How can an antibody grip a surface crowded with glutamates and lysines, whose charges are already well served by water? That was the problem at this site, a helical face and its neighbouring loops on subunit IIA of the PTS galactosamine/N-acetylgalactosamine transporter from Anaerosalibacter massiliensis.

Target sequence: MIKLIGIIIVGHGEFAKGLISSVDVIAGEQKYLQGVEFRLDHSTEDLENNIKKKIETMKECSGLLFLTDIVGGTPFKTCVLLSQDIKNSKVLSGVNLSILLEAIMQKNTKDIEALKENIIKIGKEGIVSFDLKEMK

Starting antibody Fv: VH: EVQLVESGGGLVQPGGSLRLSCAASGFTISDYAMHWVRQAPGKGLEWVASIDIGYGDTYYADSVKGRFTISADTSKNTAYLQMNSLRAEDTAVYYCARSPESKILPNYLAYWGQGTLVTVSS VL: DIQMTQSPSSLSASVGDRVTITCRASQSISFFLAWYQQKPGKAPKLLIYSADNLESGVPSRFSGSRSGTDFTLTISSLQPEDFATYYCQQYSRGIFTFGQGTKVEIK

Co-folded model of the target and the binder:
């Protein structure tokens, strides 16, 4: 077992592919970072099987973090149900690039609960509005 | 090499008690889930109990709840099954089994011991 | 709790035959299903985990599949060493349930 949290991004369409593409540009290719797409022609069973394949690439990890697009969506619900049988796992919804980048920077840990709490904080703090009129 | 050796089986009267041991070698049991599965003569497999030693979580089949206790002694690298209030239907070969090597994989029964026979008879 | 209904209870087959064994779960268990082989007087041996993943060292003639709550073990060309009893087992939600077993005998 290695001291590293694996990350699986699960979302509708190309949500996961798009986020990983952005990471590739900003931080380069990352180990133990995988995406799963939920497409129009997929059943829930198809999604489960595709997630299973990615979990199998991460069996050396100390924990598993599922990052999903929208609360209550099929990717989120599927990951929540799977996490009941995958020890040392956590599921987030509403994921943005700030959450993902912070998760990548902090994944060398055994404390998945602290990781989860920290990246939620960073993700919320990264959602800002700026108006030049307010600078005066 | 992963090895699991059960011991402590034997003949016991109904209402009696018996403690089974599962001595592990080739790995440290605190990193895994350990399981007991039994098989009555000529019958199929029945899960009995599990312990996730690192987290201390225990699980029991309804047929043994309140009568059997699974435990572990990490200093001896050994899991135990304490069986109380034994009944004739508890007669079986008792197998010890271990989960897969990964912390994130589910707890299917990757490795098995050779079993120890428990006979509950007057 | 979750019931596993395994069929058939026994079958007779010849060397070289394609053999299929099925298990049905009483409720969804996702892919958390294993298959075991047991020969007389021996401990069970893991063949397949996660419905369709072949355990290391198990011959490729063994395969598993899933459709909903129906699971199938297939032996594509039965060999003399494959005459044994086979069990499915669900391992969802921290509790385990075995099917009743299928005895594969020489015809």
């Amino acid at each position: 077992m290695i001291k590293l949290i694996g990350i699986i991004i699960v979302g509708h369409g190309e949500f996961a592919k798009g986020l990983i593409s952005s990471v590739d540009v900003i931080a380069g290719e990352q180990k133990y970072l995988q995406g799963v797409e939920f497409r129009l022609d997929h059943s829930t069973e198809d999604l489960e099987n595709n997630i299973k394949k990615k979990i199998e690439t991460m069996k050396e990890c100390s924990g598993l973090l599922f990052l999903t697009d929208i609360v209550g969506g099929t990717p989120f619900k599927t990951c929540v149900l799977l996490s009941q049988d995958i020890k040392n796992s956590k599921v987030l919804s509403g994921v943005n690039l700030s959450i993902l980048l912070e998760a990548i920077m902090q994944k060398n840990t055994k404390d998945i609960e602290a990781l989860k709490e920290n990246i939620i904080k960073i993700g919320k703090e990264g959602i800002v509005s700026f108006d030049l009129k307010e600078m005066k | 090499e992963v090895q699991l050796v059960e011991s402590g089986g034997g003949l016991v009267q109904p209402g009696g008690s018996l403690r089974l041991s599962c001595a592990a070698s080739g790995f440290t049991i605190s990193d895994y889930a350990m399981h007991w599965v039994r098989q009555a003569p000529g019958k199929g497999l029945e899960w009995v109990a599990s312990i996730d030693i690192g987290y201390g979580d225990t699980y029991y089949a309804d047929s043994v709840k309140g009568r059997f206790t699974i435990s572990a002694d990490t200093s001896k690298n050994t899991a135990y099954l304490q069986m109380n209030s034994l009944r004739a239907e508890d007669t079986a070969v008792y197998y010890c089994a271990r989960s897969p090597e990964s912390k994130i994989l589910p707890n299917y029964l990757a490795y098995w011991g050779q079993g120890t026979l428990v006979t509950v008879s007057s | 709790d979750i019931q596993m209904t395994q069929s058939p209870s026994s079958l007779s087959a010849s060397v070289g035959d394609r053999v299929t064994i099925t298990c049905r779960a009483s409720q969804s268990i996702s892919f958390f299903l294993a298959w075991y082989q047991q020969k007389p007087g021996k401990a069970p041996k893991l063949l397949i985990y996660s419905a369709d993943n072949l355990e290391s060292g198990v011959p490729s003639r063994f395969s598993g599949s899933r459709s909903g709550t129906d699971f199938t073990l297939t032996i594509s060309s039965l060999q003399p060493e494959d005459f044994a009893t086979y069990y499915c087992q669900q391992y969802s939600r921290g509790i385990f349930t075995f099917g009743q077993g299928t005895k594969v005998e020489i015809k």

All structures were modelled, and every statement about binding is a prediction drawn from them, not a measurement. Binder residues are tagged HC (heavy chain) or LC (light chain), and untagged residues belong to the target. Numbering is sequential along each chain.

## Step 1: HC 102 and 106, LC 30

HC Ser102Gly and HC Pro106Tyr in CDR-H3, with LC Ser30Thr in CDR-L1, had a strongly negative predicted effect against the starting design. HC Ser102 had hydrogen-bonded to the Lys59 backbone, LC Ser30 to Glu48, and HC Pro106 had grazed Asp85. The variant had no reliable pose. Adding glycine while removing proline may have loosened CDR-H3.

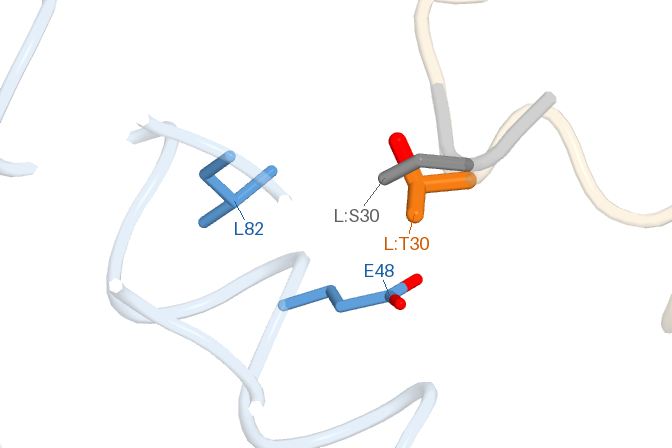
LC Ser30Thr beside Glu48 and Leu82, with the old side chain gray, the new one orange and target residues blue. Each close-up shows one of several predicted models, with close polar atoms joined by dashes; some don't hold up in repeat predictions, and the text doesn't count them.

## Step 2: LC 30 and 53

With LC Ser30Thr and LC Asn53Phe, the predicted effect was strongly positive. LC Thr30 traded the Glu48 hydrogen bond for packing against Glu48 and Leu82. In CDR-L2, LC Phe53 gave up hydrogen bonds to Lys52 and Glu56 and lay against both, plus Lys53. Nearby, LC Tyr49 gained a hydrogen bond to Glu56.

These charged residues have nonpolar stems, and covering them may have paid better than making exposed hydrogen bonds. The pair became the running best.

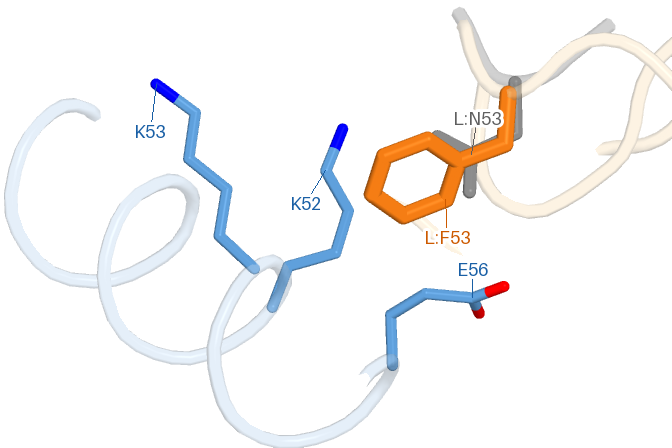
LC Asn53Phe with Lys52, Lys53 and Glu56.

## Step 3: LC 92 and 93

LC Ser92Thr and LC Arg93Ala, both in CDR-L3, were strongly negative in the prediction. Both original residues had hydrogen-bonded to Asp85, the arginine through its backbone. Alanine could in principle keep that bond, but no dependable pose emerged to show what changed.

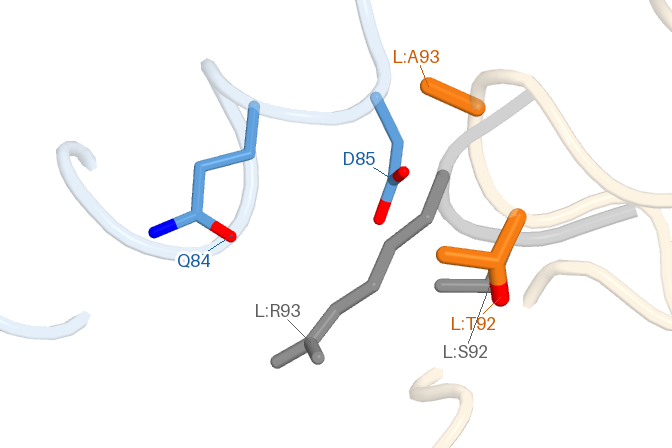
LC Arg93Ala and LC Ser92Thr near Gln84 and Asp85.

## Step 4: HC 55 and 103

The predicted effect of HC Tyr55Phe with HC Lys103Arg was sharply negative. Without its hydroxyl, this CDR-H2 ring lost a hydrogen bond to Asn88 and rested on Lys87. HC Arg103 touched Met1 as the lysine had, while LC Tyr49 lost hold of Glu56. The lost polar contacts offered a plausible, unproven explanation.

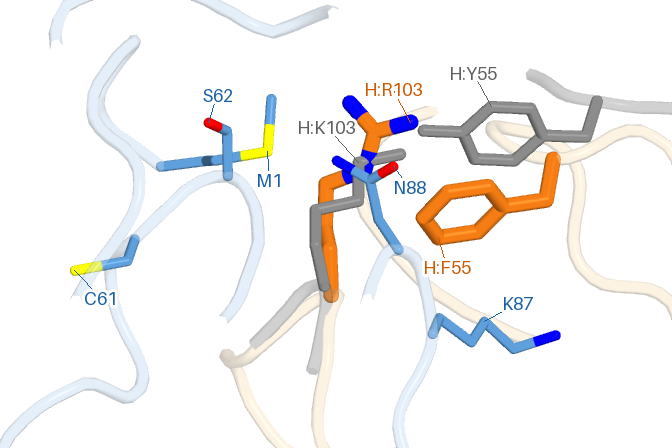
HC Lys103Arg and HC Tyr55Phe with Met1, Lys87 and Asn88.

## Step 5: HC 52, LC 30 and 49

Combining HC Asp52Gly, LC Thr30Val and LC Tyr49Lys gave a large negative predicted effect. The modelled pose became uncertain. Glycine could not keep the CDR-H2 salt bridge to Lys87, and valine removed a hydroxyl near Glu48. The framework residue LC Tyr49 had hydrogen-bonded to Glu56 and Lys59, so a lysine there risked repelling the latter.

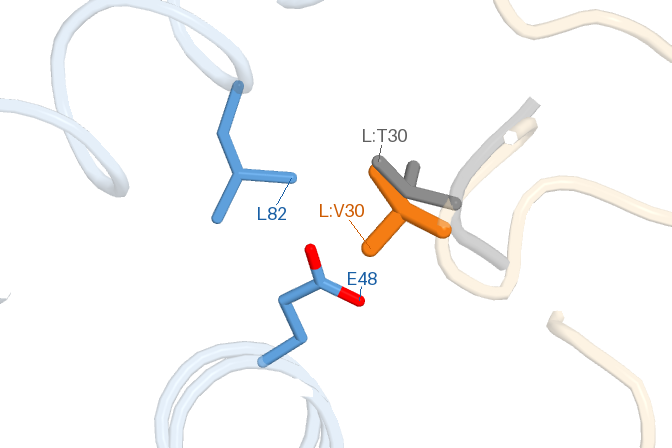
LC Thr30Val near Glu48 and Leu82.

## Step 6: HC 52, LC 91

HC Asp52Phe and LC Tyr91Phe had a positive predicted effect. HC Phe52 replaced the Lys87 salt bridge with packing on the same lysine. In CDR-L3, LC Phe91 settled against Asp85, where tyrosine had made no lasting contact. The added packing apparently outweighed the losses, including the HC Ser102 bond to Lys59. Both mutations entered the running best.

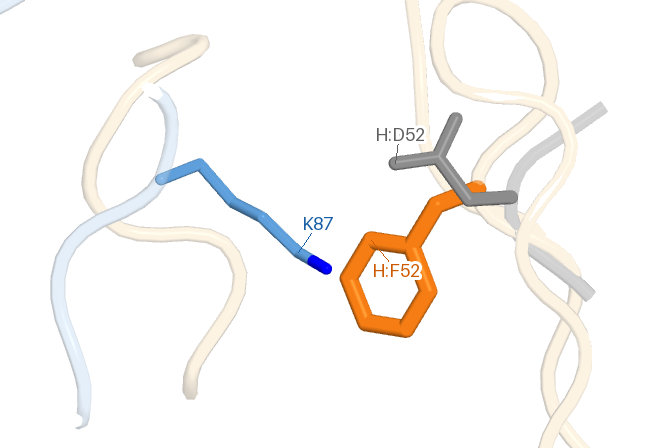
HC Asp52Phe beside Lys87.

## Step 7: HC 52 and 102, LC 31

For HC Phe52Leu, HC Ser102Lys and LC Phe31Tyr, the prediction was strongly negative. No convincing pose formed. Leucine removed the ring beside Lys87, and HC Lys102 brought a like charge toward Lys59. LC Phe31 in CDR-L1 had nestled among Glu48, Lys52 and Leu82, perhaps leaving little room for a hydroxyl.

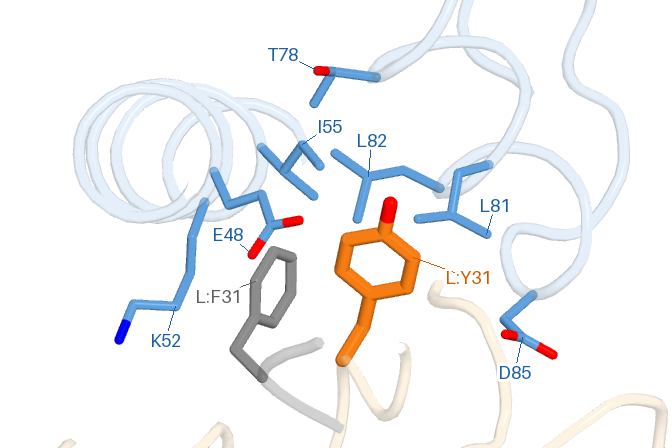
LC Phe31Tyr near Glu48, Lys52 and Leu82.

## Step 8: HC 104, LC 31

HC Ile104Leu with LC Phe31Leu produced a heavily negative predicted effect. HC Ile104 in CDR-H3 had fitted against Gly63, Leu64 and Ile86, with a backbone-to-backbone hydrogen bond to Lys87. Both replacements were hydrophobic, yet the pose became unreliable, suggesting that shape mattered at one or both positions.

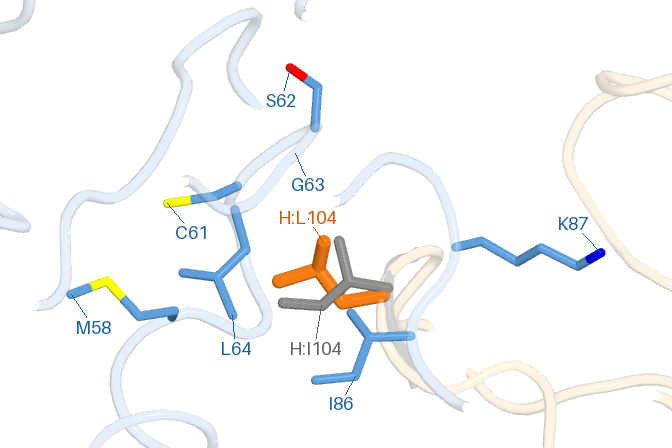
HC Ile104Leu near Gly63, Leu64, Ile86 and Lys87.

## Step 9: HC 102 and 105

The prediction turned strongly negative with HC Ser102Val and HC Leu105Asp. The original CDR-H3 residues had touched Lys59 and Ile55, respectively. A carboxylate against isoleucine would lose water without gaining a partner, a possible cause, though the model offered no trustworthy pose.

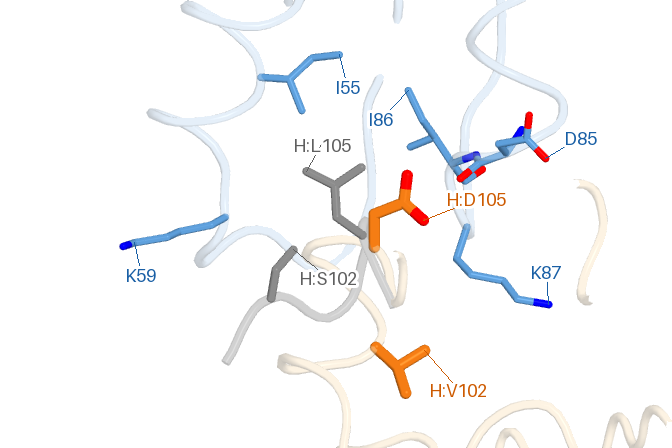
HC Leu105Asp and HC Ser102Val near Ile55 and Lys59.

## Step 10: LC 53 and 91

Two reversions, LC Phe53Asn and LC Phe91Tyr, had a large negative predicted effect. LC Asn53 regained its hydrogen bonds to Lys52 and Glu56, but the ring packing vanished, as did the LC Tyr49 contacts with Glu56. LC Tyr91 no longer held against Asp85. Restored hydrogen bonds, including those from HC Ser102 and LC Ser92, did not appear to compensate.

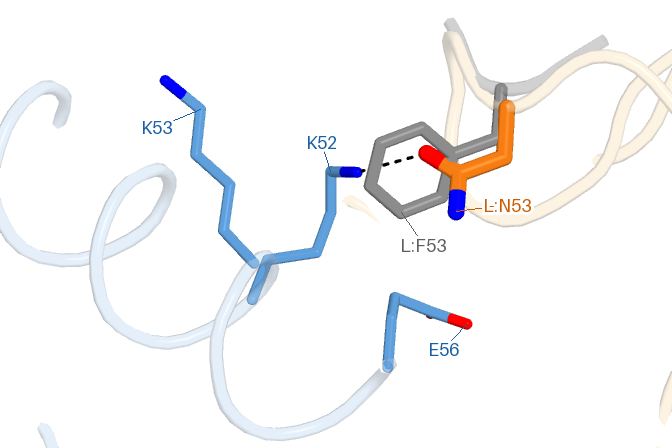
LC Phe53Asn with Lys52, Lys53 and Glu56.

## Step 11: HC 52, LC 53

Reverting through HC Phe52Asp and LC Phe53Asn was negative in the prediction. The Lys87 salt bridge and the asparagine's hydrogen bonds returned, but LC Tyr49 again let go of Glu56. The repetition suggested that LC Phe53 also helped seat its neighbour.

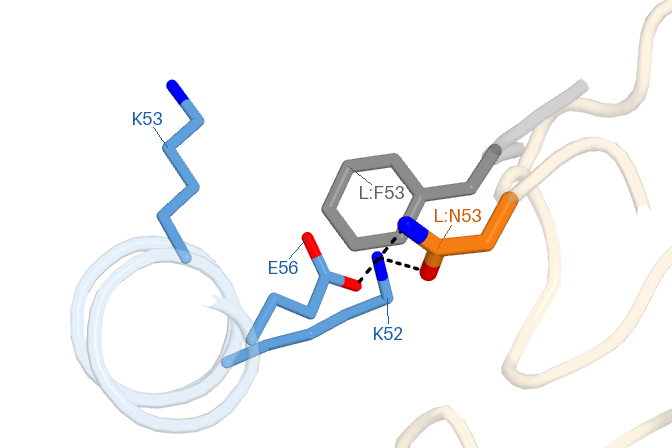
LC Phe53Asn beside Lys52, Lys53 and Glu56.

## Step 12: HC 52, LC 93

HC Phe52Leu plus LC Arg93Ile had a steeply negative predicted effect. The originals had packed on Lys87 and made a backbone hydrogen bond to Asp85, respectively. The new pose was too uncertain to read, and since each position had also changed in an earlier setback, neither could be singled out.

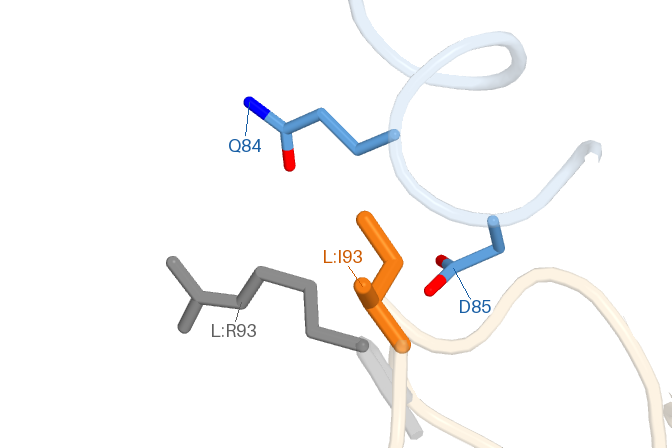
LC Arg93Ile near Gln84 and Asp85.

## Step 13: HC 52 and 104, LC 50

A strongly negative prediction followed HC Phe52Leu, HC Ile104Val and LC Ser50Leu. The complex lacked a credible pose. Valine may have underfilled the space by Leu64 and Ile86, while leucine may have crowded Lys52, which LC Ser50 in CDR-L2 had touched and bonded through its backbone. The ring beside Lys87 was also gone.

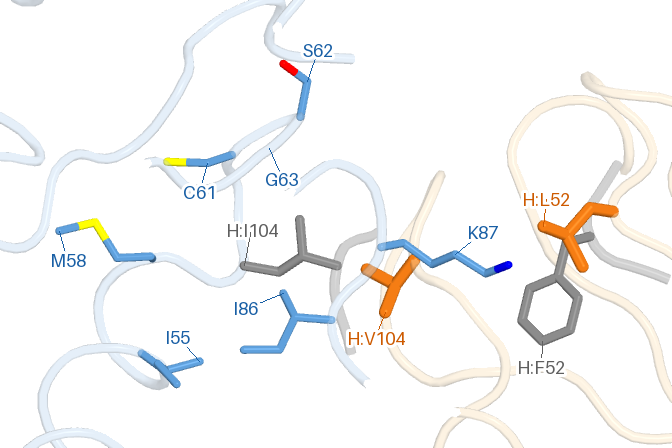
HC Ile104Val and HC Phe52Leu near Gly63, Ile86 and Lys87.

## Step 14: HC 103 and 104, LC 31

Together, HC Lys103Met, HC Ile104Asp and LC Phe31Gln were strongly negative for predicted binding. No reliable pose remained. Methionine was a reasonable chemical match for Met1, but the other mutations put polar groups where hydrophobic ones had met Leu64, Ile86 and Leu82, probably at a desolvation cost.

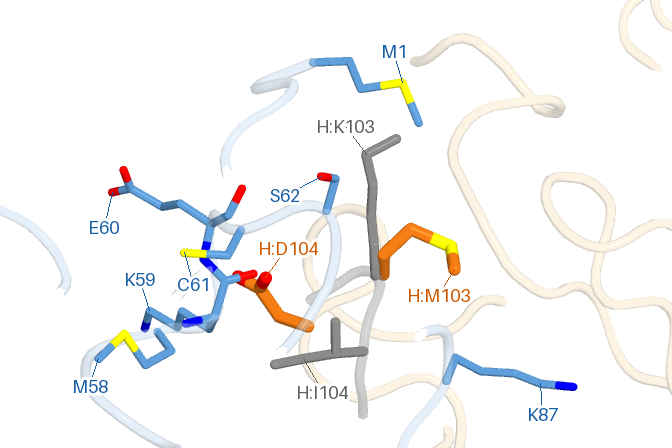
HC Ile104Asp and HC Lys103Met near Met1, Met58 and Lys87.

## Step 15: HC 102, LC 53

The predicted effect was negative for HC Ser102Asn with LC Phe53Asn. HC Asn102 still touched Lys59, but CDR-H3 contacts shifted, and HC Ile104 lost its backbone bond to Lys87. LC Asn53 once more exchanged packing for hydrogen bonds, and LC Tyr49 stopped packing on Glu56. Either region could have contributed.

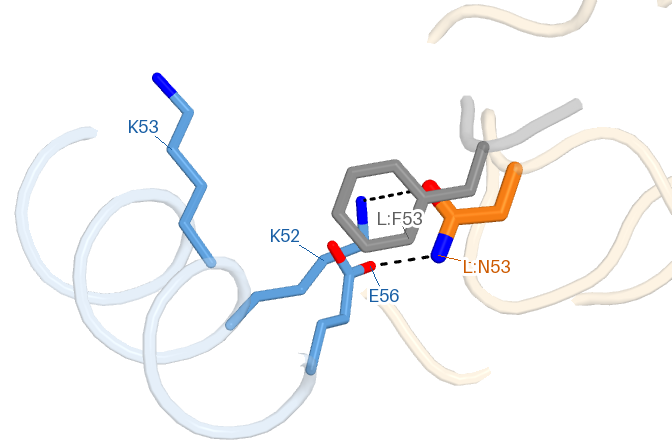
LC Phe53Asn among Lys52, Lys53 and Glu56.

## Step 16: HC 103, LC 30 and 31

HC Lys103Met, LC Thr30Phe and LC Phe31Asp gave a strongly negative predicted effect. Methionine replaced the lysine beside Met1, and the pose could not be trusted. A phenyl ring may have been too large where threonine had met Glu48, Leu81 and Leu82, while LC Asp31 risked repelling Glu48 and leaving Leu82 uncovered.

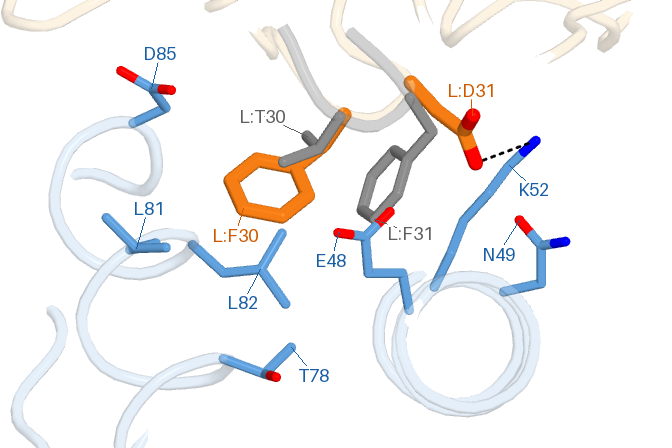
LC Thr30Phe and LC Phe31Asp near Glu48, Lys52 and Leu82.

## Step 17: HC 52, 100 and 103

With HC Phe52Asp, HC Pro100Gly and HC Lys103Ile, the predicted effect was positive. HC Asp52 packed on Lys87 without its earlier salt bridge, and HC Ile103 kept the Met1 contact with a wholly nonpolar side chain. Neither residue at HC 100 steadily touched the target.

HC Ser102 regained its bond to the Lys59 backbone, and HC Ile104 added packing on Ser62 and Lys87. Glycine may have let CDR-H3 settle more closely, although no mutation was tested alone. All three were kept in the running best.

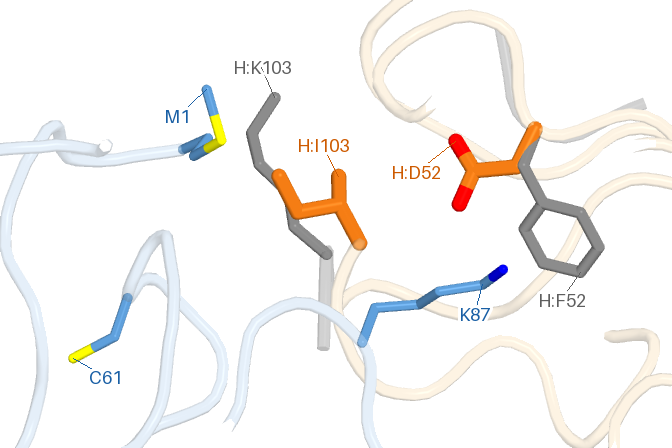
HC Lys103Ile and HC Phe52Asp with Met1, Cys61 and Lys87.

## What the predictions favor

The best design overall came from step 17, with a confidently modelled interface and a large predicted gain over the start. It carried HC Pro100Gly, HC Lys103Ile, LC Ser30Thr, LC Asn53Phe and LC Tyr91Phe.

Final sequence: VH: EVQLVESGGGLVQPGGSLRLSCAASGFTISDYAMHWVRQAPGKGLEWVASIDIGYGDTYYADSVKGRFTISADTSKNTAYLQMNSLRAEDTAVYYCARSGESIILPNYLAYWGQGTLVTVSS VL: DIQMTQSPSSLSASVGDRVTITCRASQSITFFLAWYQQKPGKAPKLLIYSADFLESGVPSRFSGSRSGTDFTLTISSLQPEDFATYYCQQFSRGIFTFGQGTKVEIK

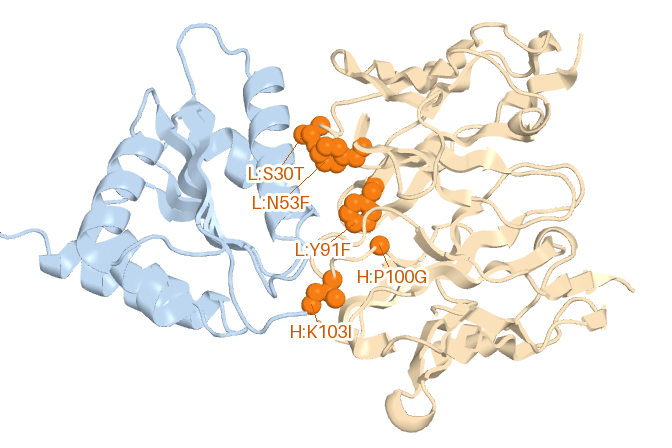
The final complex, with the target pale blue, the binder pale orange and side chains that differ from the start as orange spheres.

The predictions favored nonpolar packing, even against charged residues. LC Phe53, across Lys52, Lys53 and Glu56, had the best support, since every reversion accompanied a decline. The favored design also had phenylalanine at LC 31 and LC 91, a small threonine at LC 30, and branched hydrophobic side chains at HC 103 to 105, facing Met1, Leu64, Ile86 and Ile55.

Polar partners surrounded that packing. LC Asp52 paired with Lys52, LC Arg66 with Glu48 and HC Asp57 with Lys87, while LC Tyr49, LC Arg93, HC Tyr55 and HC Ser102 supplied hydrogen bonds. HC 52 accommodated aspartate or phenylalanine.

Although mutations were always tested in groups, the predictions argued against leucine at HC 52, charges at HC 104 or 105, and even conservative substitutions at HC Ile104 or LC Phe31.